# Mutating a minibinder against a PadR family transcriptional regulator

The target was a PadR family transcriptional regulator from a Chloroflexota bacterium.

Target sequence: MPGRCRGEGGQFRPRWKRGMRFTLRPALLLLLAEGDSHGYELMDQLDSIGFDSNELDSSIVYRHLRDMEEMGFIHSTWDDDSKGPRRRVYQIKEAGASRLCGWLESLDHVRGQIEILQKRYQNIKEQEEKK

Starting binder sequence: SPREEAQRVFDAFERIQDIVEDPELGFEERKAAALEAVRRYLSGELREEAVILFRNAESVEDLEYEVYEGMPFARAEYYRQ

All structures here were predicted, and every outcome came from comparing those computed complexes rather than from measurement.

## Step 1: L53→V + R55→A

The binder mutations L53→V + R55→A were predicted to diminish binding. In the parent, the best design so far, both residues sat on helix 3: L53 lay against target M71, and R55 formed a salt bridge with target E70. The variant could not be placed reliably on the target. A shorter hydrophobic side chain or the missing charge could have been responsible, and the parent was kept.

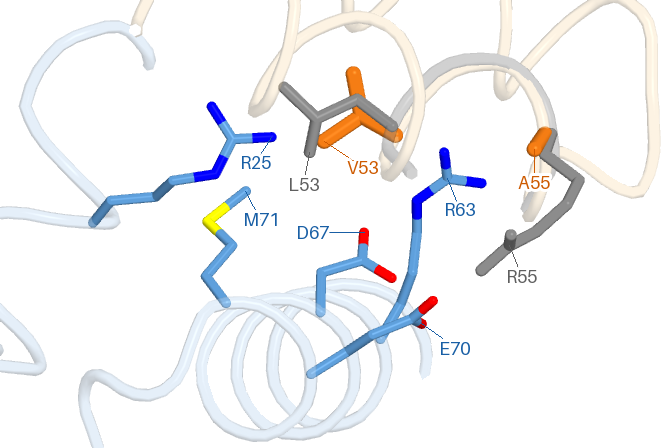
L53→V + R55→A near target D67, E70 and M71, with old side chains in gray, new ones in orange and target residues in blue. Dashes in these pictures mark polar contacts in a single prediction; the text goes by what most predictions agree on, which may be fewer bonds.

## Step 2: Y68→A

Y68→A, on helix 4, was predicted to be tolerated. The tyrosine had hydrogen-bonded to target R15, whereas alanine only grazed target F22. Binder A76 meanwhile came to rest on target S106. The hydrogen bond appeared dispensable, but with nothing gained overall, the mutation was not retained.

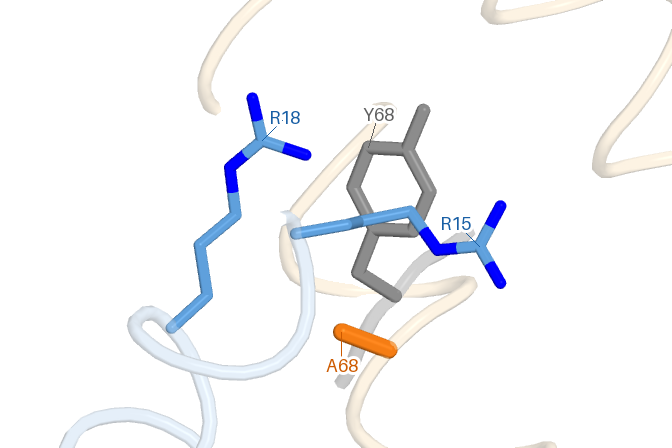
Y68→A with target R15 and R18.

## Step 3: E66→A + Y79→T

With E66→A + Y79→T, the modelled interaction was essentially unchanged. On helix 4, E66 had bridged to target R25 and R63 while lying close to the like charge of target D67, and Y79 had brushed target H109. Neither replacement held a lasting contact. Relief of the repulsion, with a new salt bridge from binder E61 to target R21, may have offset the losses. The parent stood.

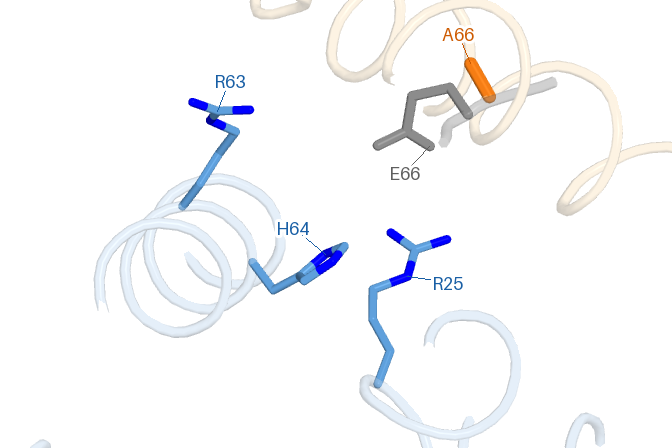
E66→A beside target R25, R63 and H64.

## Step 4: R55→H

R55→H was predicted to be severely damaging. The salt bridge from helix 3 to target E70 gave way to a complex with no dependable arrangement. Histidine is shorter than arginine and mostly uncharged at neutral pH, so it probably could not serve the same carboxylate. This single mutation also suggested that losing R55 could have sufficed to explain step 1. Arginine stayed.

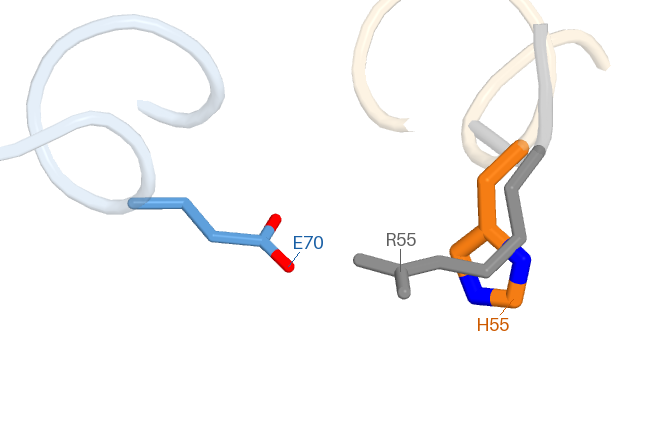
R55→H near target E70, with the variant superimposed on the parent's pose.

## Step 5: I52→N + E69→Y + R80→A

The modelled interaction became much weaker with I52→N + E69→Y + R80→A. In the parent, I52 on helix 3 had nestled against target E70 and M71, while on helix 4, E69 had met target F22 and R80 had met target G102. The variant's position on the target was uncertain. A polar asparagine beside methionine was a plausible liability, but the three effects could not be separated, and all were discarded.

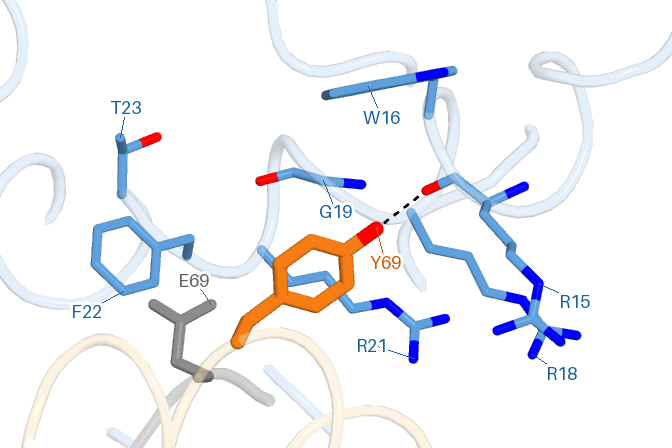
E69→Y among target residues including W16, R21 and F22.

## Step 6: A32→S + E66→D + Y68→F

A32→S + E66→D + Y68→F was predicted to be harmless. Position 32, on helix 2, stayed clear of the target. The shorter acid at 66 kept the salt bridge to target R63 but not to R25. Phenylalanine, lacking tyrosine's hydroxyl, gave up the hydrogen bond to target R15 and only skimmed F22. As in steps 2 and 3, these polar contacts seemed expendable, and the parent remained.

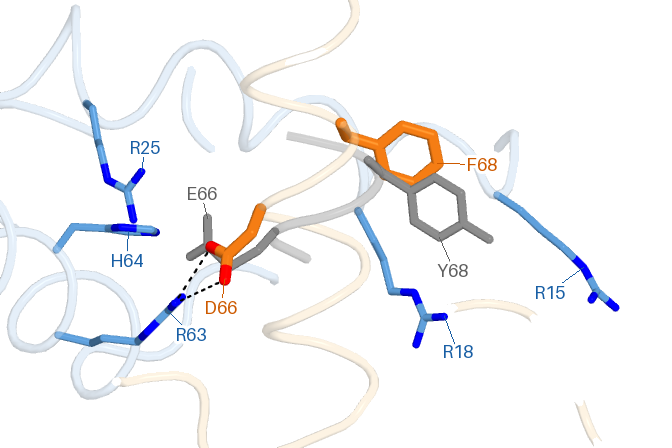
Y68→F and E66→D with target R15, R25 and R63.

## Step 7: E64→S

E64→S left predicted binding about where it was. The helix 4 glutamate had paired with target R18, and serine found no regular partner. Exposed salt bridges often contribute little because water competes for both charges, which may have applied here. The mutation was not kept.

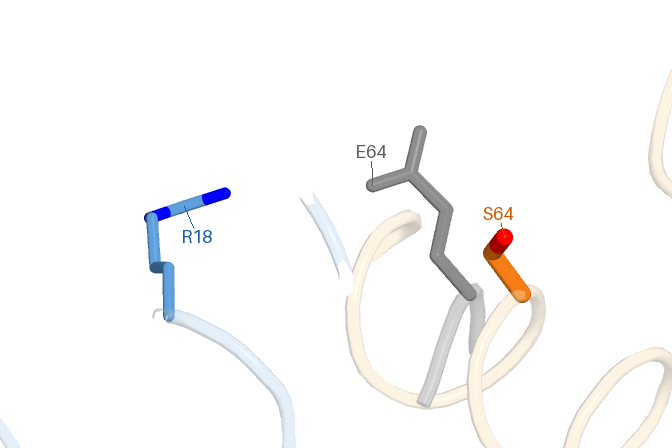
E64→S near target R18.

## Step 8: F73→L + Y79→D

F73→L + Y79→D was predicted to boost binding greatly. Binder F73, on helix 4, had rested on target P26 and W103, and leucine kept both while also reaching L107. Position 79 hardly met target H109 before or after. Elsewhere, binder E49 gained contact with the target's own F73, I52 with target D67 and R80 with target E105, and binder E66 no longer sat close to the like charge of D67.

The leucine may have let the helix settle better against this hydrophobic patch, although neither mutation was tested alone. The pair became part of the new parent.

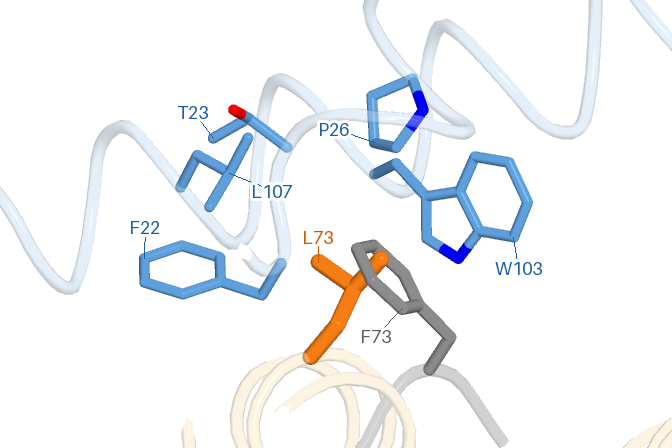
F73→L against target P26, W103 and L107.

## Step 9: D18→G + E45→R + E77→F

D18→G + E45→R + E77→F weakened the modelled interaction. Position 18, on helix 1, made no contact in either form. On helix 3, R45 gained a hydrogen bond to the backbone of target M71 but brought a positive charge near target R99. On helix 4, F77 lay across target R99, G102 and W103, replacing the glutamate's salt bridge to R99. Binder L73 also lost target L107.

Taking an acid from R99 and adding a base beside it probably cost more than the new packing returned, though glycine might also have destabilized helix 1. The set was dropped.

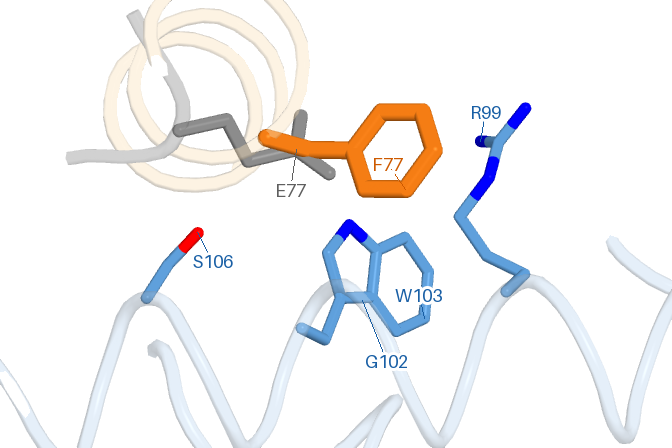
E77→F beside target R99, G102 and W103.

## Step 10: E61→D + E69→F

The helix 4 pair E61→D + E69→F was predicted to be harmful. Position 61 traded contact with target W16 for a salt bridge to R15. E69 had touched target R21 and F22 and hydrogen-bonded to the F22 backbone. Phenylalanine lost that bond but spread over target W16, M20, R21 and F22, while binder E49 left target F73. The contacts did not clearly explain the decline, and the parent was retained.

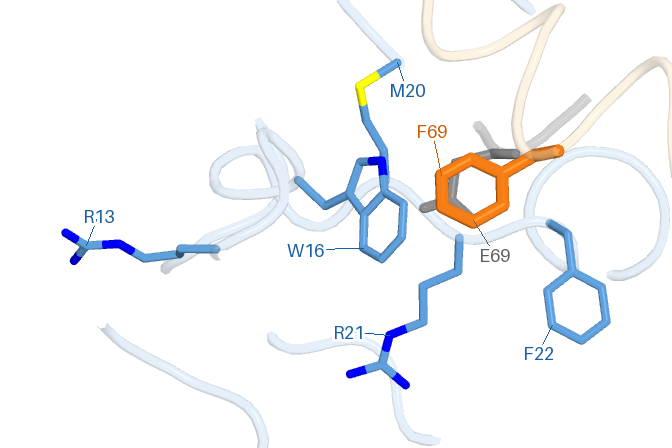
E69→F with target W16, M20, R21 and F22.

## Step 11: E21→D + E69→F + P72→F

The modelled interaction grew stronger with E21→D + E69→F + P72→F. Position 21, on helix 1, remained off the interface. The binder shifted on the target, and F69, again giving up the glutamate's backbone hydrogen bond, now lay against target F22, R25, P26 and W103. On the same helix, P72 had made no stable contact, whereas F72 reached target F22, S106, L107 and V110. Binder Y65 gained hydrogen bonds to the backbone of target F22 and R25, and L73 lost target P26.

The neighboring rings appeared to cover a largely hydrophobic surface together, and removing proline may have regularized helix 4. Given step 10, the value of F69 probably depended on its neighbors and the pose. All three mutations were carried forward.

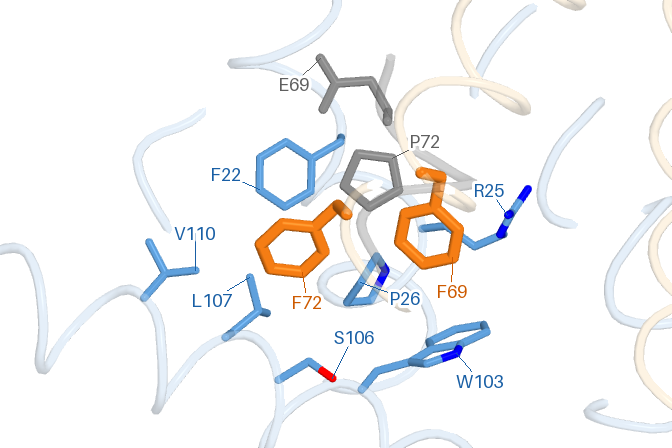
E69→F and P72→F near target F22, W103, L107 and V110, with the old binder superimposed on the new pose.

## Step 12: L73→Y

L73→Y was predicted to be advantageous. In the shifted pose, this helix 4 leucine had touched only target W103. Tyrosine contacted target F22, W103, S106 and L107 and hydrogen-bonded to the F22 backbone, a bond that binder Y65 relinquished.

An aromatic ring had left this position in step 8, so size alone was an unlikely explanation. The new pose and the hydroxyl, which phenylalanine lacks, probably made tyrosine a good fit. This variant became the parent.

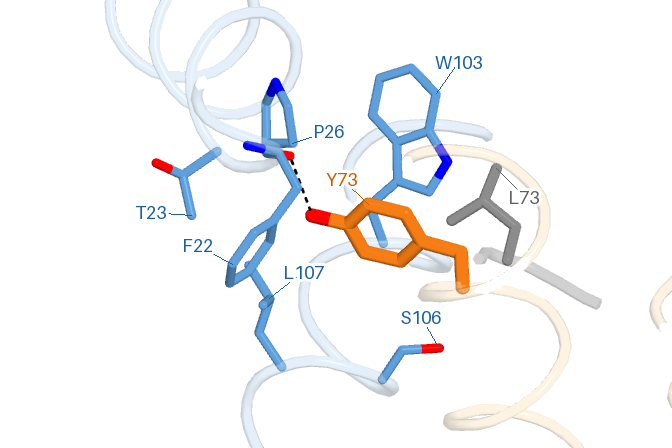
L73→Y among target F22, W103, S106 and L107.

## Step 13: E61→D + Y68→A

E61→D + Y68→A made no appreciable difference to predicted binding. On helix 4, position 61 lost a glancing contact with target M20, and position 68 exchanged target F22 for R21. Binder Y65 also left M20. The ring at 68 again seemed optional, and the parent was unchanged.

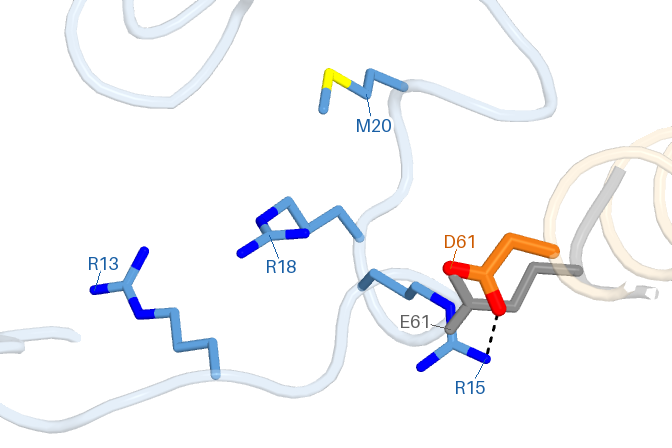
E61→D near target R15, R18 and M20.

## Step 14: I52→V + E66→K

I52→V + E66→K was predicted to diminish binding sharply. Valine on helix 3 preserved the contacts with target E70 and M71 and added D67. On helix 4, lysine replaced a salt bridge to target R25 with a like charge beside it. Binder L53 also lost target D67, and E64 its bridge to target R15.

Since alanine and aspartate at 66 had been tolerated in earlier combinations, repulsion was a likelier cause than the missing R25 bridge, although a cost from valine could not be excluded. Neither mutation was kept.

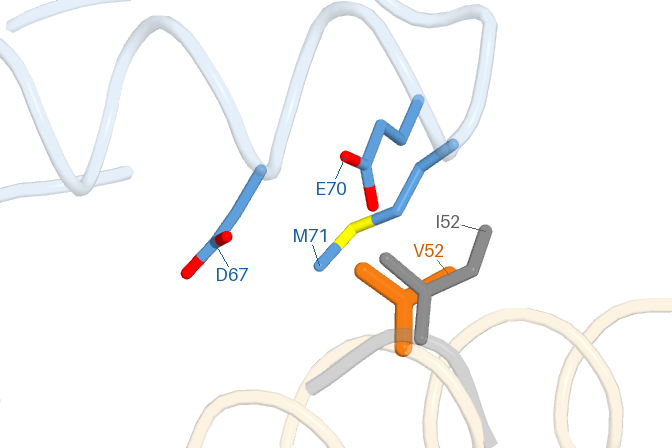
I52→V against target D67, E70 and M71.

## Step 15: E61→D

On its own, E61→D was predicted to be harmless. The slight contact from helix 4 to target M20 vanished, as did the bridge between binder E64 and target R15. This pointed tentatively to F69 as the liability in step 10, though that step had a different parent. E61 stayed.

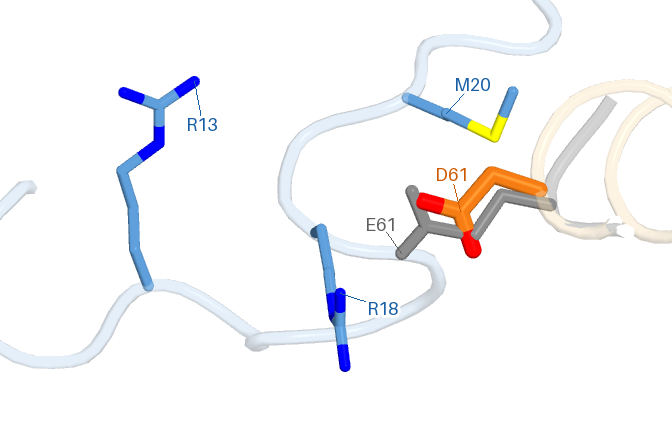
E61→D with target R13, R18 and M20.

## Step 16: Q17→E + E45→Q

The modelled interaction held steady with Q17→E + E45→Q. Position 17, on helix 1, did not engage the target either way, and position 45, on helix 3, went from grazing target R99 to grazing target F73. A neutral amide thus seemed acceptable where arginine had been suspect. The parent was kept.

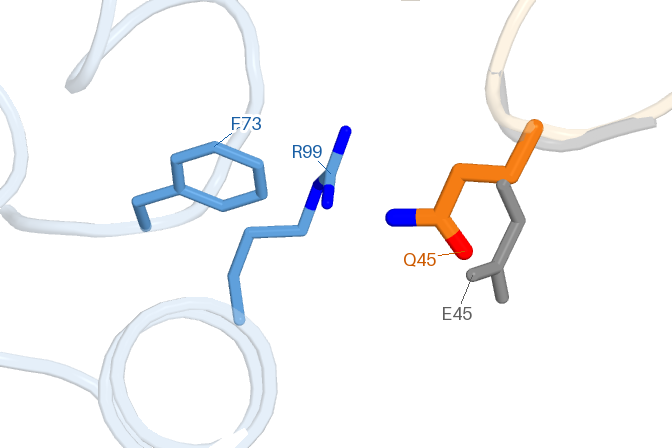
E45→Q near target F73 and R99.

## Step 17: D18→P + D22→N + K31→R

D18→P + D22→N + K31→R was predicted to be tolerated. These positions, in helix 1, the following loop and helix 2, had no persistent target contact before or after, which probably explained the indifference. None of the mutations was adopted.

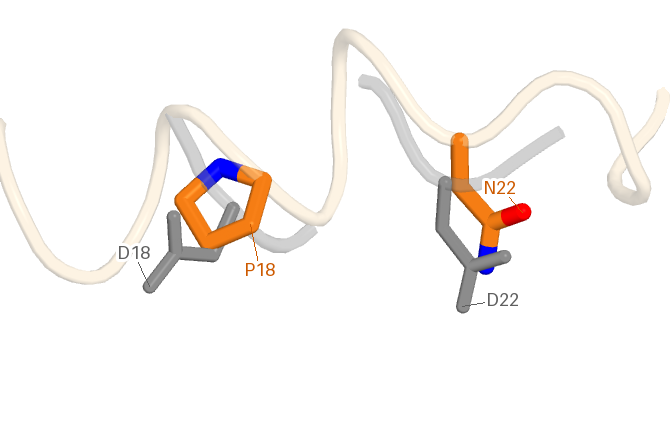
D18→P and D22→N, with no target residue close enough to be drawn.

## The final design

The best design came from step 12 and differed from the start by E21→D + E69→F + P72→F + F73→Y + Y79→D. Its interface was modelled with confidence, and its predicted binding was far stronger.

Final binder sequence: SPREEAQRVFDAFERIQDIVDDPELGFEERKAAALEAVRRYLSGELREEAVILFRNAESVEDLEYEVYFGMFYARAEYDRQ

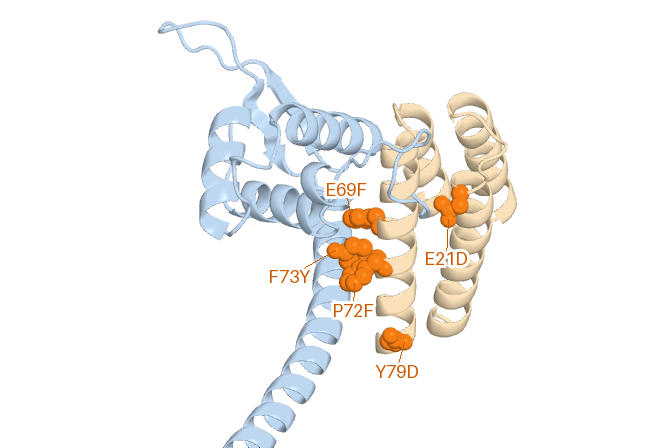
The final complex, with the target in pale blue, the binder in pale orange and side chains differing from the start as orange spheres.

## What this target wants from a binder

The predictions favored an aromatic cluster on helix 4. Binder F69, F72 and Y73 together covered target F22, W103, L107 and V110, with Y73 also hydrogen-bonding to the F22 backbone. Nearby, binder Y65 lay against target M20, R21 and H64. Added bulk was not enough, since variants that introduced phenylalanine at 69 or 77 while P72 remained fared worse.

On helix 3, the predictions favored the long, positive R55 opposite target E70. The best design also kept hydrophobic I52 and L53 against target M71, N56 hydrogen-bonded to target D67 and E70, and E49 paired with target R99, though none of these was mutated alone. Binder positions 61, 64 and 68 accepted smaller side chains, and the mutated sites in helices 1 and 2 made no steady contact.

The predictions argued most directly against replacing R55. Less certainly, because the evidence came from combined mutations, they disfavored shrinking I52, removing the acid at 77, and placing a positive charge at 66 near target R25 or at 45 near target R99.